# Designing a minibinder for a peptidase C39 domain

Let's begin with a phenylalanine. It sits on a strand of our target, a peptidase C39 domain-containing protein from Pseudomonadota, and the first helix of our 64-residue minibinder lies across its ring.

Here is the target: MPDGPVRSLREMRRDGVVMQAWDLSCGAAALATLLNYHHGDPVSELEITRGLIDRDIYLETPELVKARQGFSLADLARFTNARGYRAGGFGSLAFADLAGMTPLILPIFENGQSHFVVYRGVWQGQVLLSDPAFGVRTMRRTTFERLWIPVNDEVGRVGFTVDRRDGLDPPDRLRARPADFMMSG

And here is the starting binder: DRIRKFSEEEFELLLRILSLLFFLMRKNKGNPRKQRRIRRRMSRIISPLFRELRRRRRRRRRRR

Predicted starting complex, target first:
Amino acid sequence: MPDGPVRSLREMRRDGVVMQAWDLSCGAAALATLLNYHHGDPVSELEITRGLIDRDIYLETPELVKARQGFSLADLARFTNARGYRAGGFGSLAFADLAGMTPLILPIFENGQSHFVVYRGVWQGQVLLSDPAFGVRTMRRTTFERLWIPVNDEVGRVGFTVDRRDGLDPPDRLRARPADFMMSG
Amino acid sequence: DRIRKFSEEEFELLLRILSLLFFLMRKNKGNPRKQRRIRRRMSRIISPLFRELRRRRRRRRRRR
């Protein structure tokens, strides 16, 4: 990525996130963010979407896809596994647990809508997110914890990981650095 | 030990529940009372579904 003398704020906010193409694709965009930036695997939101559409059920009843809020999240996990990764889910998460799990996909409820974001870390009380709707952004830890609503008392707060099966270390371009917390606030 | 790693079946169930919840929240944007009622109702049915899934796994294991 060229850095000319000055990078725009828009360019900086998109460095580390795959932006969703439409409101119902945030899961695919969050997955693409992990695959592209954390794992160094260049895959577009469109490629993920095409892989889901080729299933018989989506080809036979495309209206059902729209009625079900687009693509099933379970189908995204199947795409991930079929591509050679291991998708996993965790519950009963506390904020402190996230330090050993970055980056991970988790749901937040904001402005009357739920969507997926990628949690990347915390520094001096500020949380760093790659948000398919808004770009790379920060928020106070307390704000994040209010948005990261438990599913219920038993399941708790949840998060999802995508791990490599090949034993190699990911290039991990989502690692949080102090400069990432100074771009917006 | 406190952190719960979901089995493949539990993970699939959770993702289907979240997909439905996301759809219902979007469908009812602008109606926070209805959104809270839906979330509360979903919250009450999730745990029994997970318990039923575990019962089915135990029965299958005993048959083997």

That phenylalanine is the target's Phe160, and the binder's Phe11, Leu14, Leu15 and Leu18 gather around it. The binder's opening loop follows the target from Gly89 to Asp97, while its second helix meets the target loop carrying Asn152 and Glu154.

Every structure and outcome we discuss is a computer prediction, with nothing measured at the bench. A script picks the binder mutations, and each candidate is built from, and compared with, the best design so far.

## Ile3Gln, Leu15Lys and Arg26Lys

We start with Ile3Gln, Leu15Lys and Arg26Lys, and predicted affinity falls sharply. The candidate cannot be placed reliably, so we reason from the old contacts. The binder's Ile3 touches the target's Phe90 and Leu93, and Arg26 hydrogen-bonds to the backbone of the target's Asp23. Leu15 nestles against the target's Leu73, Ala74 and Phe160, where a charged lysine is plausibly costly, though we cannot separate the mutations.

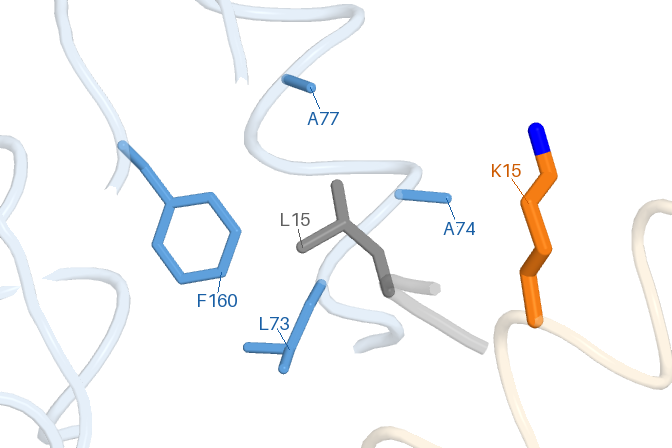
Leu15Lys is overlaid on the earlier pose, with the old side chain gray, the new one orange, and the target's Leu73, Ala74, Ala77 and Phe160 blue. Only one of the repeated predictions is pictured each time, with dashes for its possible hydrogen bonds; a bond that most other predictions lack is treated as absent in the text.

## Asp1Arg, Arg4His and Arg26His

With Asp1Arg, Arg4His and Arg26His, predicted affinity rises. Where Asp1 has no steady partner, Arg1 forms a salt bridge with the target's Asp97. His4 keeps the backbone hydrogen bond to the target's Gly91, and His26 stays against the target's Asp23 and Leu24 without arginine's hydrogen bond. Meanwhile, the binder's Phe6 reaches the target's Val155 and Val158, and Phe11 reaches the target's Ala77. Both charge pairing and fuller packing may help. We carry all three mutations forward.

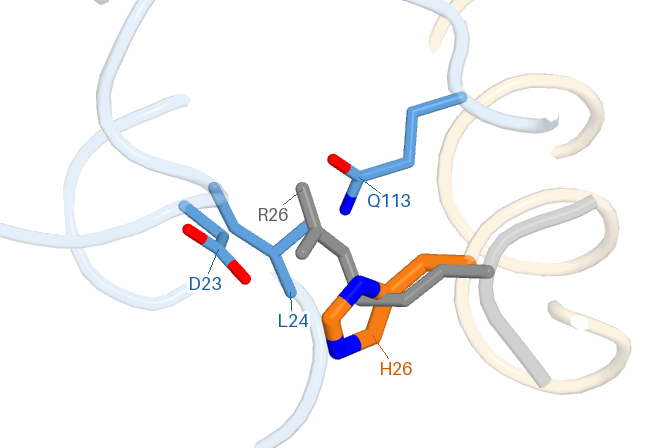
Arg26His appears with the target's Asp23, Leu24 and Gln113.

## Phe6Tyr, Phe11Ser, Phe22Leu and Phe50Leu

Now take Phe6Tyr, Phe11Ser, Phe22Leu and Phe50Leu: predicted affinity is much lower. Tyr6 loses the target's Val155 and Val158. Ser11 gains a hydrogen bond to the backbone of the target's Gly89 but gives up the ring's broad packing. Leu22 loses the target's Pro107 and His115, and Leu50 only grazes the target's Val155. Together, these probably sacrifice too much nonpolar contact.

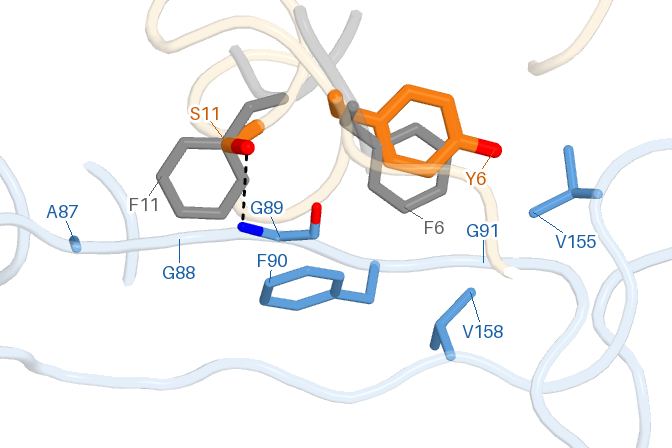
Phe6Tyr and Phe11Ser are shown with the target's Ala87 to Gly91, Val155 and Val158.

## Phe11Tyr, Glu12Asp, Ile46Met and Ser47Glu

Combining Phe11Tyr, Glu12Asp, Ile46Met and Ser47Glu makes predicted affinity fall steeply. Tyr11 loses the target's Ala87 and Gly88, and the shorter Asp12 loses the salt bridge to the target's Arg78. Glu47 drops serine's hydrogen bond to the target's Asn152 and sits near the target's Glu154, where like charges should repel. Met46 packs more closely against the target's Val151, apparently without making up the difference.

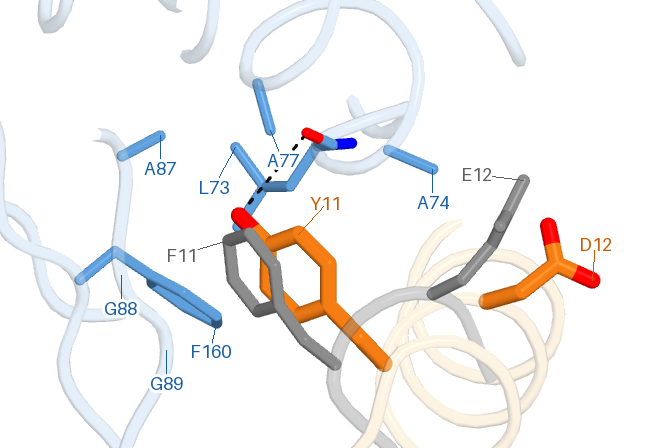
Phe11Tyr and Glu12Asp appear with target residues including Ala74, Ala77, Gly89 and Phe160.

## Arg39Met, Ser43Ala and Ser47Leu

In the second helix, Arg39Met, Ser43Ala and Ser47Leu leave predicted affinity far lower. Met39 adds contact with the target's Ile149, and Leu47 leans on the target's Glu154. But both serine hydroxyls are gone, along with their hydrogen bonds to the target's Asn152. This loop seems to prefer polar partners.

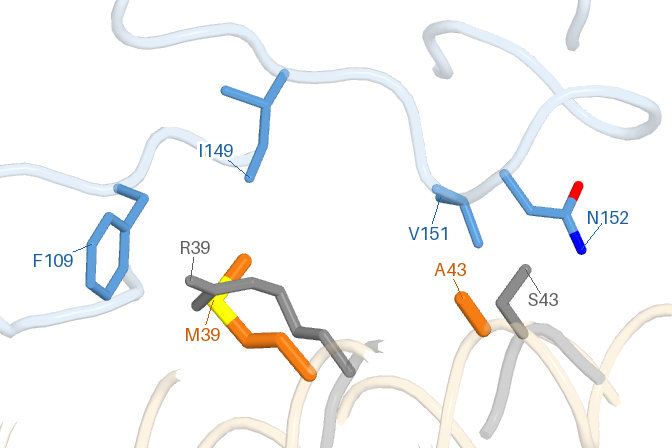
Arg39Met and Ser43Ala are drawn with the target's Phe109, Ile149, Val151 and Asn152.

## Ile3Gln, Leu15Met, Phe22Tyr and Met25Tyr

Next come Ile3Gln, Leu15Met, Phe22Tyr and Met25Tyr, and predicted affinity falls a long way. No dependable pose emerges. In the best design so far, Phe22 fits against the target's Pro107 and Ser114 to Phe116, with Met25 on the target's Phe109. Two bulkier, more polar tyrosines might crowd this region, but that is conjecture.

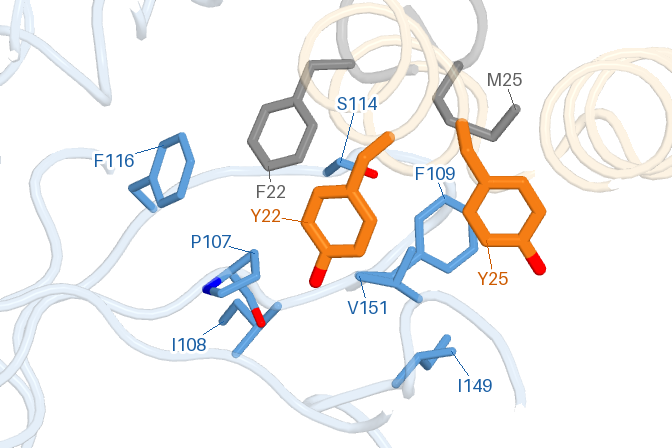
Phe22Tyr and Met25Tyr are overlaid on the earlier pose, near the target's Pro107, Phe109, Ser114 and Phe116.

## Arg2His, Leu18Phe, Phe50Gln and Arg51Lys

For Arg2His, Leu18Phe, Phe50Gln and Arg51Lys, predicted affinity is much lower, and the binder's placement is uncertain. Leu18 already touches the target's Phe160, so a ring may not fit there. The other mutations could disturb Phe50's packing on the target's Val155 and Arg51's salt bridge with the target's Glu154.

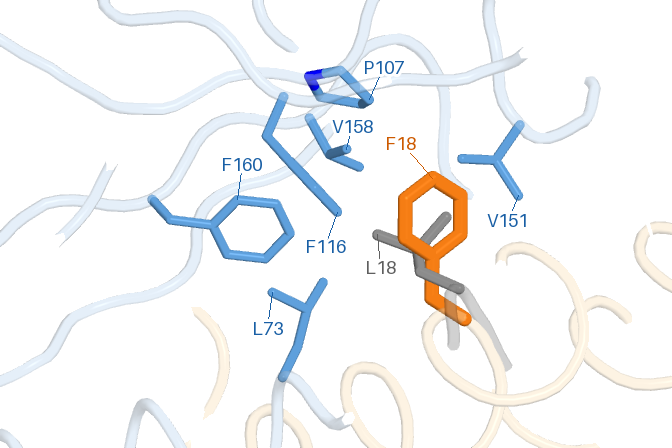
Leu18Phe is shown among target residues including Leu73, Phe116, Val158 and Phe160.

## Leu15Met, Phe23Tyr, Arg51Tyr and Arg54Ala

What about Leu15Met, Phe23Tyr, Arg51Tyr and Arg54Ala? Predicted affinity falls sharply. Met15 keeps leucine's partners, and Tyr23 adds the target's Lys66 to its contact with Ala67. The likelier trouble is in the binder's second helix: both arginine salt bridges to the target's Glu154 vanish, and Ser43 loses a hydrogen bond to the target's Asn152.

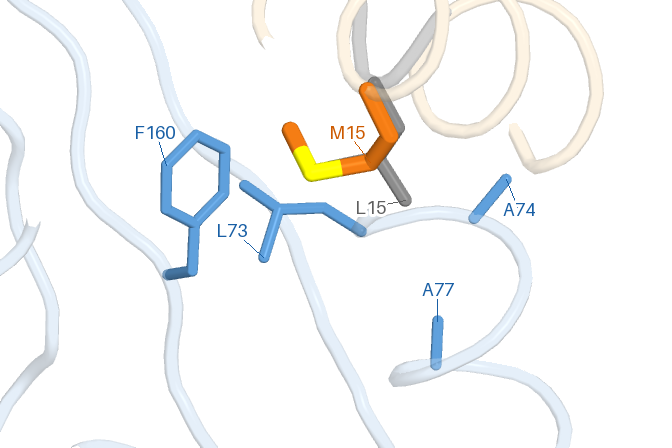
Leu15Met appears with the target's Leu73, Ala74, Ala77 and Phe160.

## Lys5Arg, Arg39Met and Ser47Leu

The candidate with Lys5Arg, Arg39Met and Ser47Leu has far lower predicted affinity. Arg5 rests on the target's Phe90, as lysine does. Met39 loses the target's Phe109, and binder positions 43 and 47 each lose a hydrogen bond to the target's Asn152. A new salt bridge from the binder's Lys29 to the target's Asp23 apparently cannot compensate.

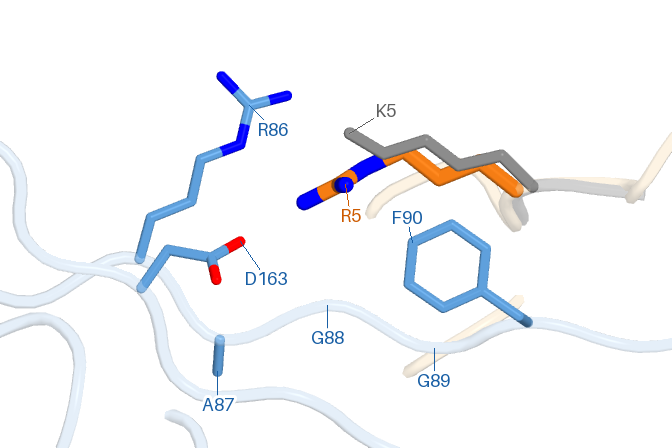
Lys5Arg is drawn with the target's Arg86 to Phe90 and Asp163.

## Arg1Ile, Ile3Leu, Ser43Ile and Phe50Ile

With Arg1Ile, Ile3Leu, Ser43Ile and Phe50Ile, predicted affinity falls heavily. We have no trustworthy pose, but chemistry offers a possible reason: isoleucine can replace neither Arg1's salt bridge to the target's Asp97 nor Ser43's side-chain hydrogen bond to the target's Asn152.

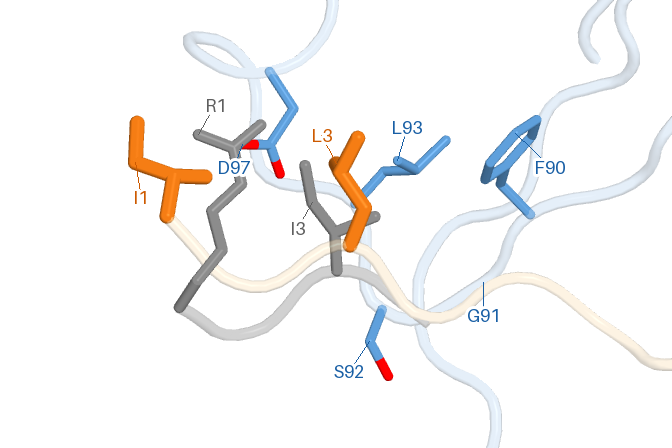
Ile3Leu and Arg1Ile appear with the target's Phe90 to Leu93 and Asp97.

## Arg1Asn, Ile3Arg, His4Leu and Phe11Val

Arg1Asn, Ile3Arg, His4Leu and Phe11Val together give much lower predicted affinity. Leu4 preserves the backbone bond to the target's Gly91, but neither Asn1 nor Arg3 engages the target's Asp97. The small Val11 loses the target's Ala77, Ala87 and Gly88, and the binder's Phe6 slips off the target's Val155 and Val158. Thinner packing and the missing salt bridge may both contribute.

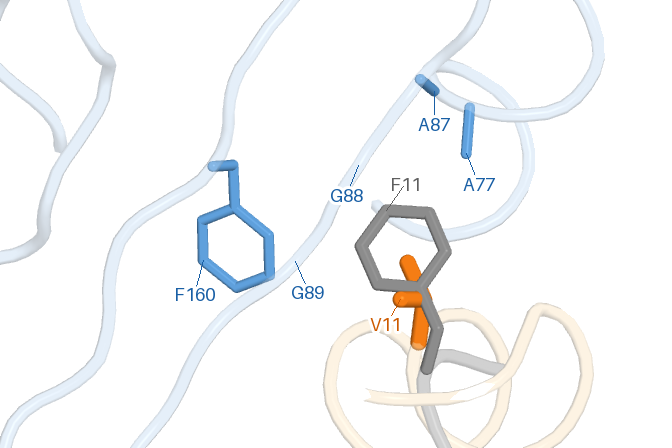
Phe11Val is shown with the target's Ala77, Ala87 to Gly89 and Phe160.

## Phe6Gln, Arg16Phe, Ser19Asn and Phe23Gly

Turn to Phe6Gln, Arg16Phe, Ser19Asn and Phe23Gly, and predicted affinity falls steeply, with no convincing pose. Removing Arg16 should ease repulsion from the target's Arg78. However, we also remove Phe6's ring from the target's Gly89 to Gly91 and Phe23's from the target's Ala67, and glycine may loosen the binder's helix.

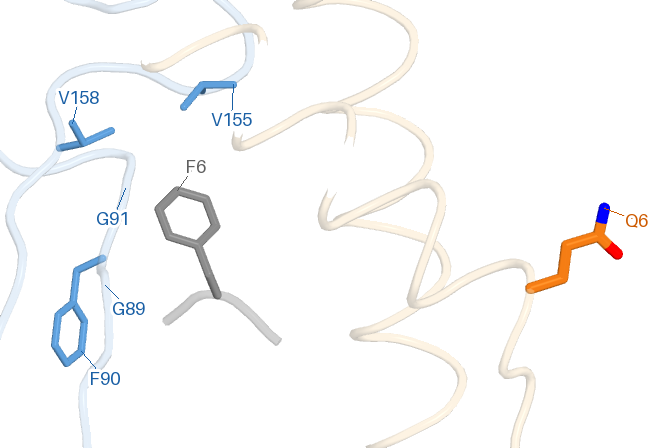
Phe6Gln is overlaid on the earlier pose, with the target's Gly89 to Gly91, Val155 and Val158.

## Lys5Arg, Ser47Leu and Phe50Tyr

After Lys5Arg, Ser47Leu and Phe50Tyr, predicted affinity is far lower. Arg5 and Tyr50 retain their predecessors' partners. Leu47 again forfeits the hydrogen bond to the target's Asn152, and the binder's Leu14 loses the target's Phe160. Ser47Leu is a recurring suspect, although we have not seen it alone.

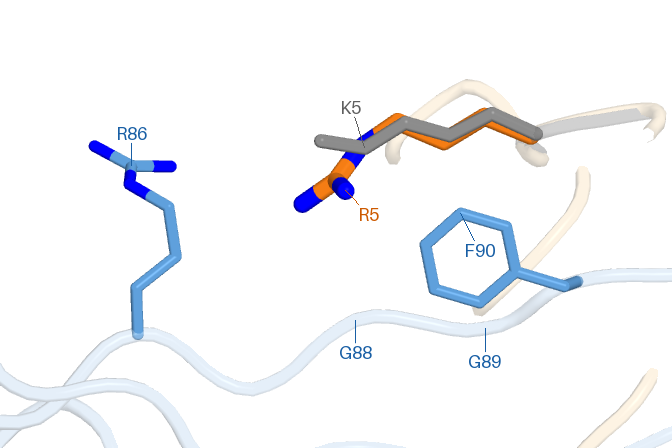
Lys5Arg appears with the target's Arg86, Gly88, Gly89 and Phe90.

## Arg2Pro, Ile3Ala, Leu14Ile and Arg57Glu

Now take Arg2Pro, Ile3Ala, Leu14Ile and Arg57Glu: predicted affinity is higher. Ile14 keeps the target's Phe160 and exchanges the target's Val158 for Val151. Pro2 and Ala3 only brush the target, so Ile3's packing appears dispensable here, and position 57 has no steady partner before or after. The contacts don't explain the gain, though proline might stiffen the loop. We carry all four mutations forward.

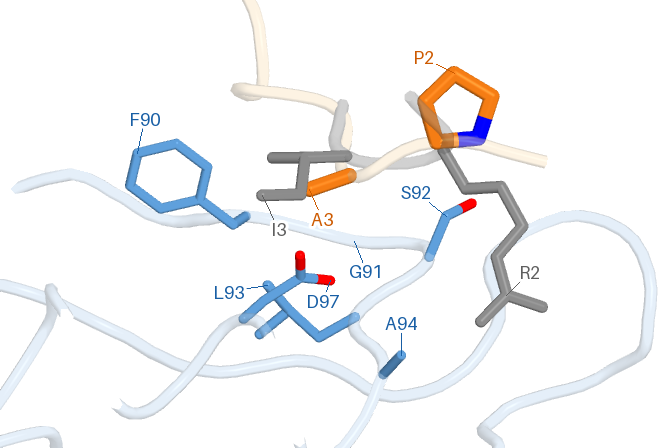
Ile3Ala and Arg2Pro are drawn with the target's Phe90 to Ala94 and Asp97.

## Phe6Val, Phe11Leu, Glu12Ser and Arg54Leu

With Phe6Val, Phe11Leu, Glu12Ser and Arg54Leu, predicted affinity falls sharply, and the pose is unresolved. The binder gives up both rings beside the target's Gly89, plus charges that pair with the target's Arg78 and Glu154. Any of these losses could matter.

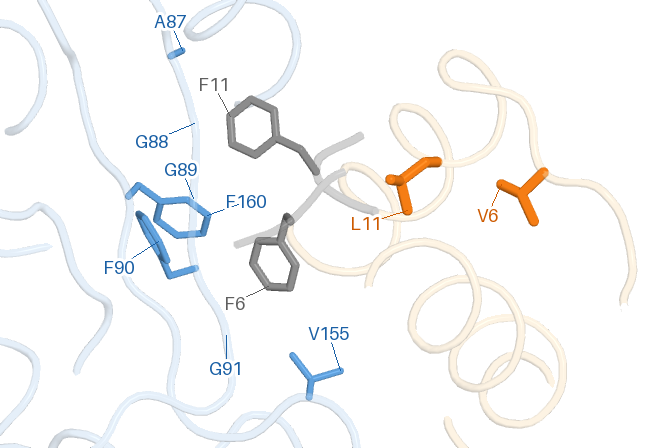
Phe6Val and Phe11Leu are overlaid on the earlier pose, with the target's Ala87 to Gly91, Val155 and Phe160.

## What this target wants

Our best design carries Asp1Arg, Arg2Pro, Ile3Ala, Arg4His, Leu14Ile, Arg26His and Arg57Glu. Its predicted affinity is higher than the starting binder's, and its interface is modelled with confidence.

Here is its sequence: RPAHKFSEEEFELILRILSLLFFLMHKNKGNPRKQRRIRRRMSRIISPLFRELRRRERRRRRRR

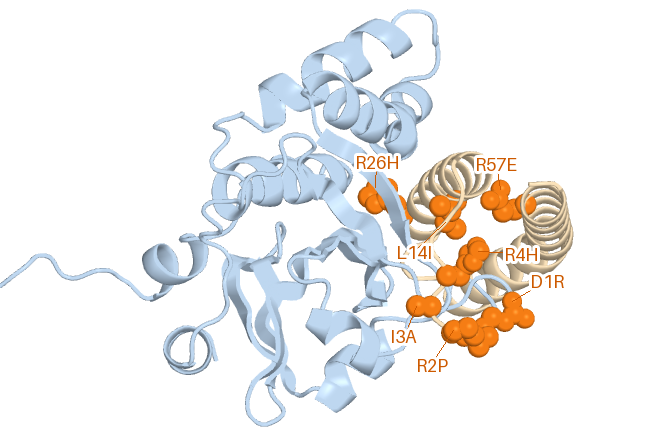
The final complex has the target in pale blue and the binder in pale orange, with side chains that differ from the start as orange spheres.

So what should you take away? Mutations always arrive in groups here, so each lesson is an inference. The predictions favor phenylalanine at binder positions 6 and 11, where flat rings can lie close to the target's glycine-rich strand, supported by backbone hydrogen bonds from positions 4 and 6. They favor aliphatic side chains at binder positions 14, 15 and 18 around the target's Phe160, and phenylalanine at 22 against the target's Pro107 and Phe116.

Around that core, they favor matched polar partners: the binder's Glu12 for the target's Arg78, its Ser43 and Ser47 for the target's Asn152, and its Arg51 and Arg54 for the target's Glu154, with its Phe50 on the neighboring Val155. The binder's first four positions and position 26 tolerate some change.

The predictions argue against shrinking the phenylalanines or adding hydroxyls to them, putting charge into the nonpolar patch, placing an acid beside the target's Glu154, and trading the second helix's hydrogen bonds and salt bridges for greasy side chains.